Side-chain changes in a minibinder against a Cas6b C-terminal domain-containing protein

The target was a bacterial Cas6b C-terminal domain-containing protein.

Target sequence: MHNYSSYDIVPMLNGKYRDRYLYPRVQVKVLNENIFIIGIGNGADAVLRLIDNIKSLDFGNITFEILDKKVDEDENVFQYREKPFNYQFITSWAALNKNTWKAFNRMEAENKINYLNKLLEKNLAFISNELKLTTPNKLLSMIKVASIDPASIDNKWGAFDGMFKTNFNLPSFIGLGNGITRGYGTLFNEQTCQIFNKDDLGLQDLNEKTCFKSELDEIHSDDFDKLNARKNKKNHGLKRKKIKRSKSVSNNSNNKNKDSEPNFNTEIYHQKQHKV

Starting binder sequence: SIKVELEVTEEDLKNDEGQVKEVMQYLKKLFPFSEKDLDQFKADLRKFMTDVDNHPNPGRVATFGIKVKDKDN

All structures and binding effects described here were computed, and none was measured experimentally.

1. Glutamate in place of the binder's Asp53 left computed binding about the same. The longer loop side chain kept the salt bridge to target Lys132 and added one to Arg20, without evident benefit. The starting design remained the running best.

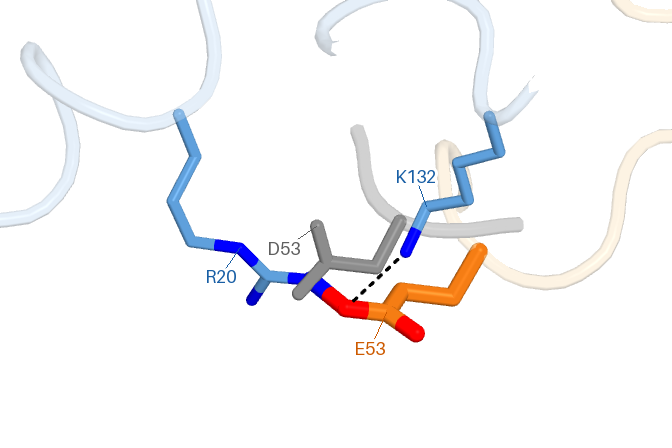
Glutamate (orange) in place of Asp53 (gray), with target Arg20 and Lys132 (blue). These views use one predicted model apiece and draw its polar contacts as dashes; the text counts only contacts that most of the models share.

2. Isoleucine in place of Phe41 was predicted to boost binding and was carried forward. In helix 3, phenylalanine had rested against target Val26, Ala46, Val47 and Leu50, whereas isoleucine met Leu50 and Asn53. The binder shifted, bringing its Pro32 against target Ile62, so the smaller side chain may have allowed better overall seating.

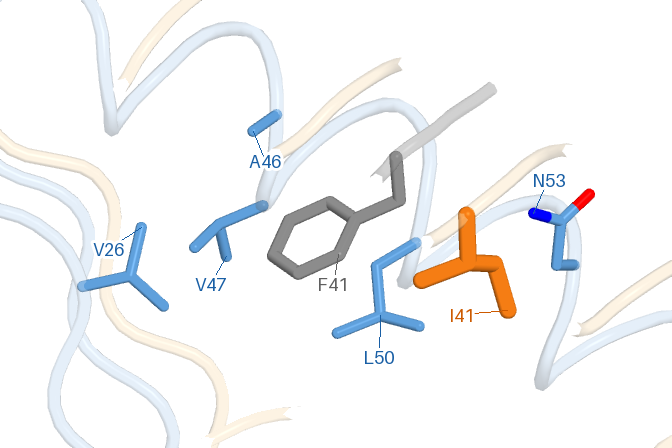
Isoleucine in place of Phe41, with target Val26, Ala46, Val47, Leu50 and Asn53.

3. With alanine in place of Phe48, the design was predicted to bind more tightly and became the running best. This helix 3 ring had lain against target Asp45, Ala46 and Arg49, while alanine touched Asn42. A bulky hydrophobic group probably suited that largely polar patch poorly.

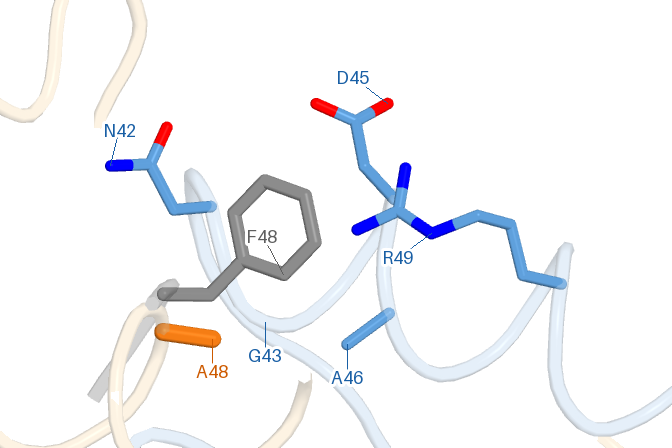
Alanine in place of Phe48, with target Asn42, Asp45, Ala46 and Arg49.

4. Isoleucine in place of Met49 and arginine in place of Lys71 together had little effect on predicted affinity, and neither was kept. In helix 3, isoleucine preserved methionine's contact with target Val26. The loop arginine still lay against target Thr63 and Phe64 and also reached Glu65, so both changes largely reproduced existing interactions.

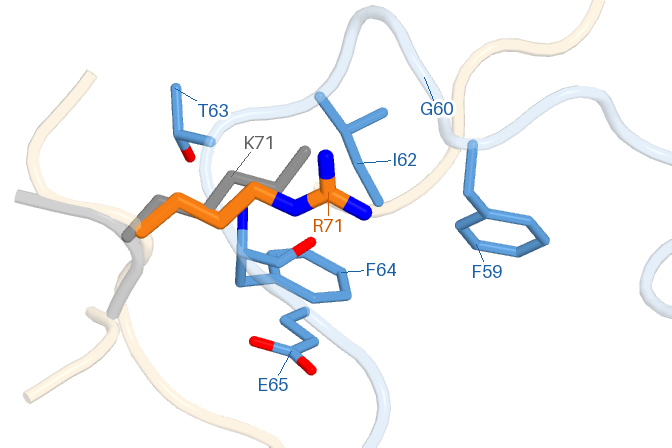
Arginine in place of Lys71, with target Ile62, Thr63, Phe64 and Glu65.

5. Tryptophan in place of Asp44, with leucine in place of the binder's Phe64, was neither favored nor disfavored by the calculation. In helix 3, tryptophan traded a salt bridge to target Arg49 for packing against Arg49 and Asn53. In the strand, leucine held target Ile37 and Ile51 but lost Ile54, Lys69 and Val71. Opposing effects may have cancelled, and the pair was dropped.

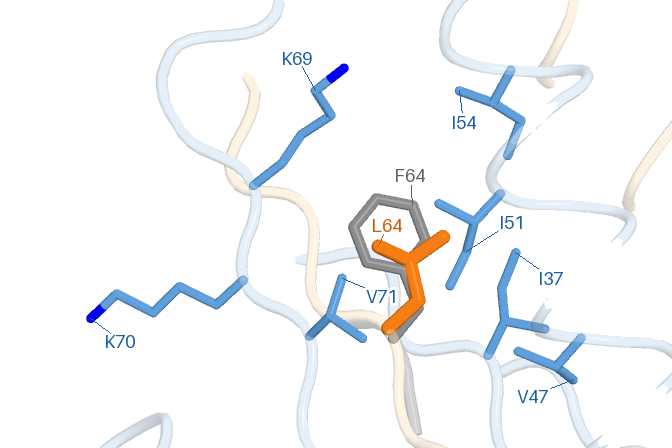
Leucine in place of binder Phe64, with target Ile37, Ile51, Ile54, Lys69 and Val71.

6. Isoleucine in place of Thr50 left expected affinity essentially unchanged and was not retained. The helix 3 threonine had no stable target contact, and isoleucine only grazed target Leu22, probably burying too little surface to matter.

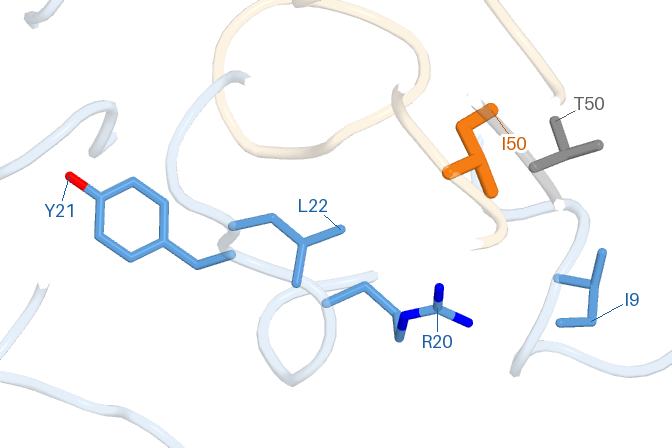
Isoleucine in place of Thr50, with target Arg20, Tyr21 and Leu22.

7. Alanine in place of Asp16 was expected to enhance affinity and entered the running best. Aspartate, at the start of helix 2, had merely brushed target Arg20 and Tyr21. Alanine formed backbone hydrogen bonds with target Arg18 and Arg20 and packed against Leu22, while binder Leu13 gained contact with target Trp157 and Arg182. A small, uncharged side chain plausibly let the backbones approach.

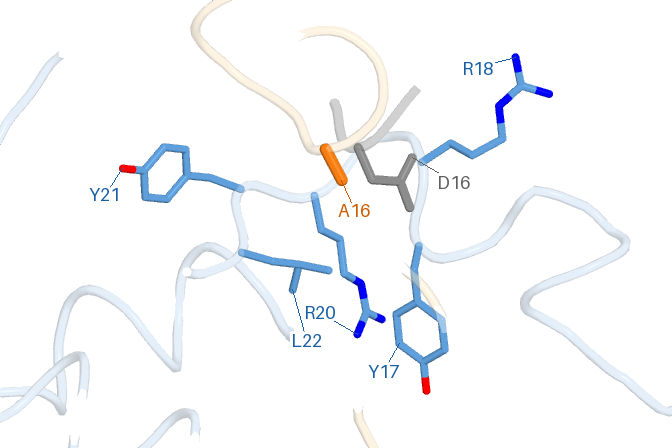
Alanine in place of Asp16, with target Arg18, Arg20, Tyr21 and Leu22.

8. With methionine in place of Lys67, computed binding went down, so lysine stayed. This strand position kept its backbone hydrogen bonds to target Leu67 and Asp68, but its packing moved from Phe196 to Leu67. Binder Leu13 also lost target Trp157 and Arg182, and binder Asn15 lost target Asp19. These losses elsewhere may have contributed.

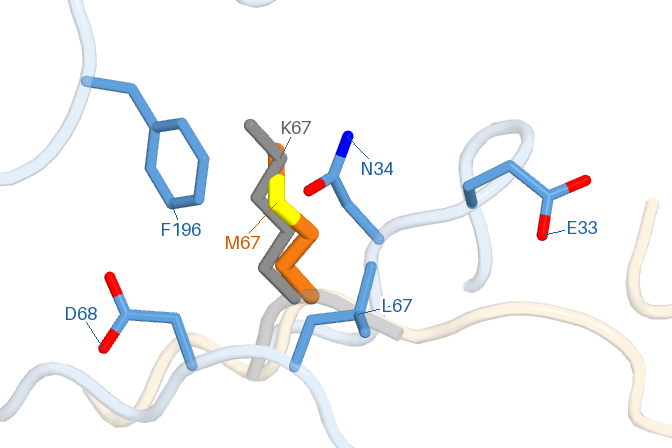
Methionine in place of Lys67, with target Leu67, Asp68 and Phe196.

9. Isoleucine in place of Glu22 and glutamine in place of Asp37 were jointly favored by the calculation, and both were carried forward. In helix 2, a hydrogen bond to target Thr181 and a salt bridge to Arg182 gave way to packing against Thr181. In helix 3, glutamine skimmed target Ser56 and Leu57, where aspartate had made no lasting contact. Binder Glu10 also gained a salt bridge to target Lys156. Neither change could be credited alone.

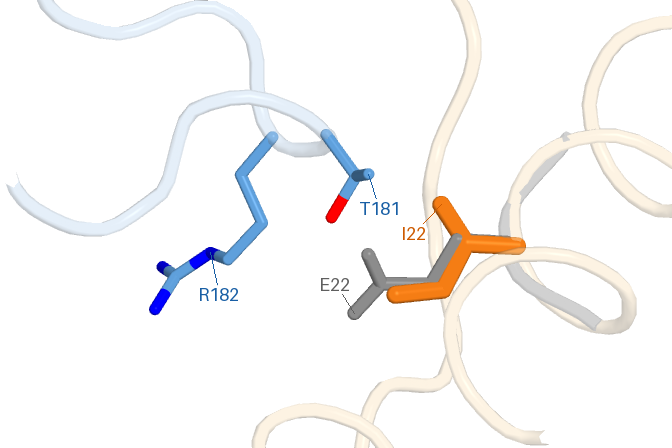
Isoleucine in place of Glu22, with target Thr181 and Arg182.

10. A design with glutamate in place of Val61 and arginine in place of Lys71 was predicted to bind about as tightly as the running best and was set aside. The strand glutamate kept the backbone hydrogen bond to target Asp74, but lost Phe78 and sat near the like charge of Asp72. The loop arginine again reached target Glu65. The contacts did not explain why the apparent repulsion was tolerated.

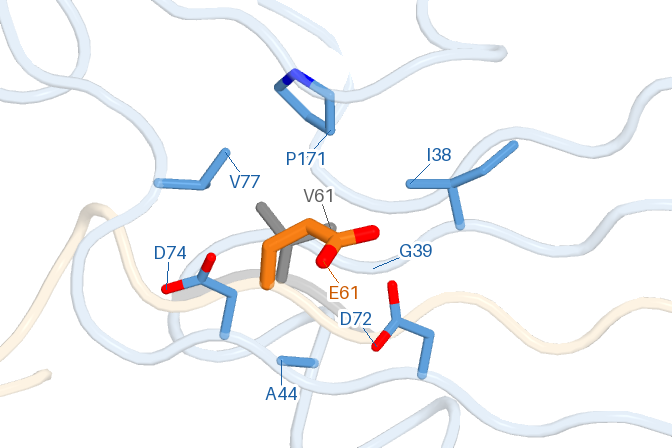
Glutamate in place of Val61, with target Asp72, Asp74, Val77 and Pro171.

11. Glutamine in place of Leu6 was predicted to diminish binding and was discarded. The loop leucine had leaned on target Arg182, whereas glutamine found no steady partner. Binder Ile2, Val8 and Leu13 also lost target Val30, Arg182 and Trp157, respectively, suggesting that the nonpolar leucine helped seat the whole N-terminal segment.

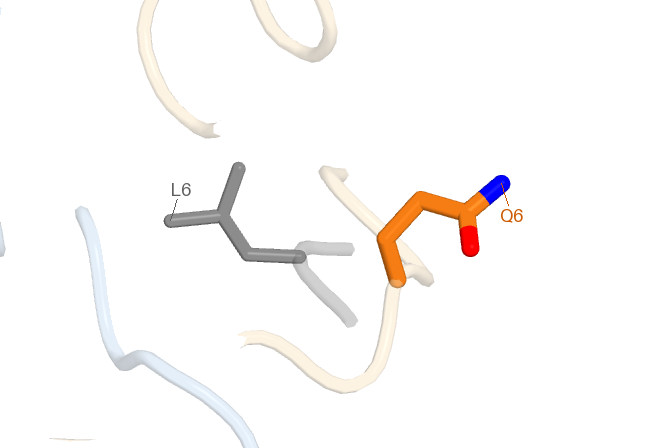
Glutamine in place of Leu6, with the old binder laid onto the new pose.

12. Lysine in place of the binder's Thr63 made little difference to computed binding and was not adopted. This strand position kept its backbone hydrogen bond to target Asp72 and added a salt bridge to it, exchanging contact with Ile195 for Ile38. Losses elsewhere, including binder Met49 against target Pro24, may have offset the new charge pair.

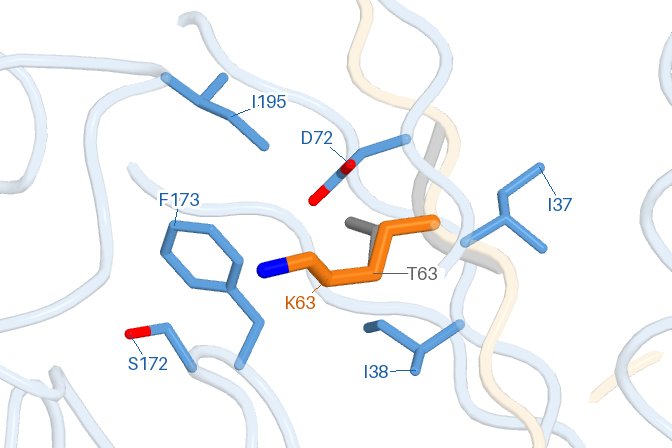
Lysine in place of binder Thr63, with target Ile38, Asp72 and Ile195.

13. With serine in place of Gln37, predicted affinity held roughly steady, and glutamine was retained. The faint helix 3 contacts with target Ser56 and Leu57 disappeared, suggesting that they mattered little. The ninth design's advantage thus probably arose from the change at position 22, the removal of Asp37, or both.

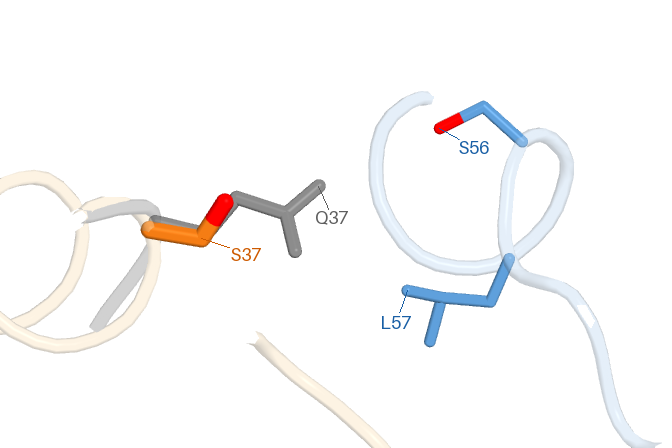
Serine in place of Gln37, with target Ser56 and Leu57.

14. Tyrosine in place of Asn57 was expected to leave affinity much as it was, and the running best stood. The loop asparagine had hydrogen-bonded to the backbone and side chain of target Glu75, while tyrosine only brushed Gly41 and Glu75. Binder Arg60 also lost its salt bridge to target Glu75. The contacts did not show why these losses cost so little.

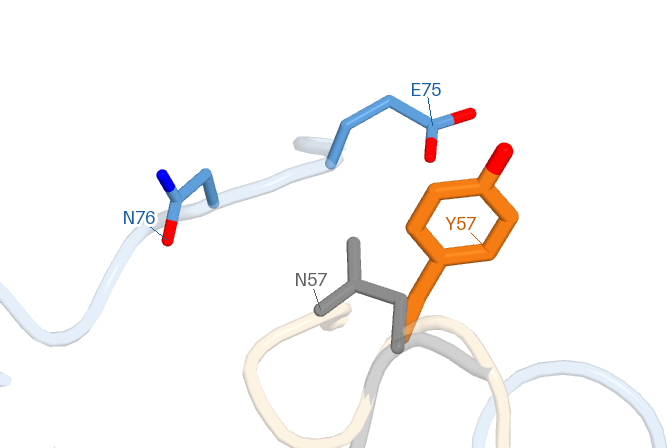
Tyrosine in place of Asn57, with target Glu75 and Asn76.

The ninth design was the best overall, carrying Ala16, Ile22, Gln37, Ile41 and Ala48. It was predicted to bind far more tightly than the start, with a confidently modelled interface.

Final binder sequence: SIKVELEVTEEDLKNAEGQVKIVMQYLKKLFPFSEKQLDQIKADLRKAMTDVDNHPNPGRVATFGIKVKDKDN

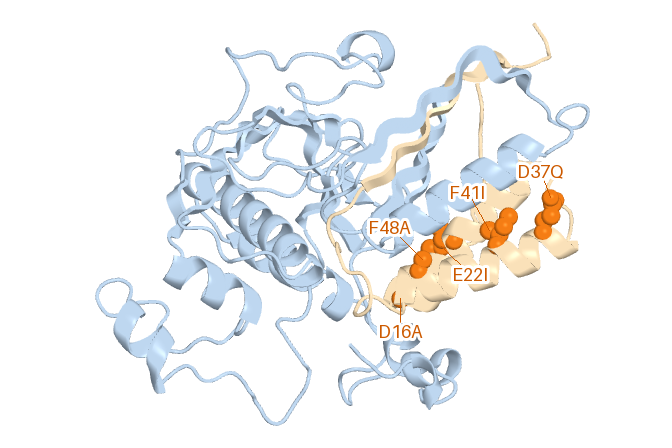
The final complex, with the target pale blue, the binder pale orange and side chains that differ from the start as orange spheres.

Overall, the predictions favored a binder whose strand, from Val61 to Lys69, paired with the target's backbone, and whose nonpolar Phe31, Pro32, Phe33 and Ile41 covered the hydrophobic surface around target Leu50, Ile54 and Leu57. They preferred small side chains at binder positions 16 and 48, isoleucine over an aromatic ring at 41, and Ile22 with a neutral residue at 37 over the original acids. They argued against glutamine in place of the nonpolar Leu6 and methionine in place of Lys67. Extra salt bridges from binder positions 53 and 63 brought no clear predicted gain, suggesting that close fit mattered more to this target than added charge pairs.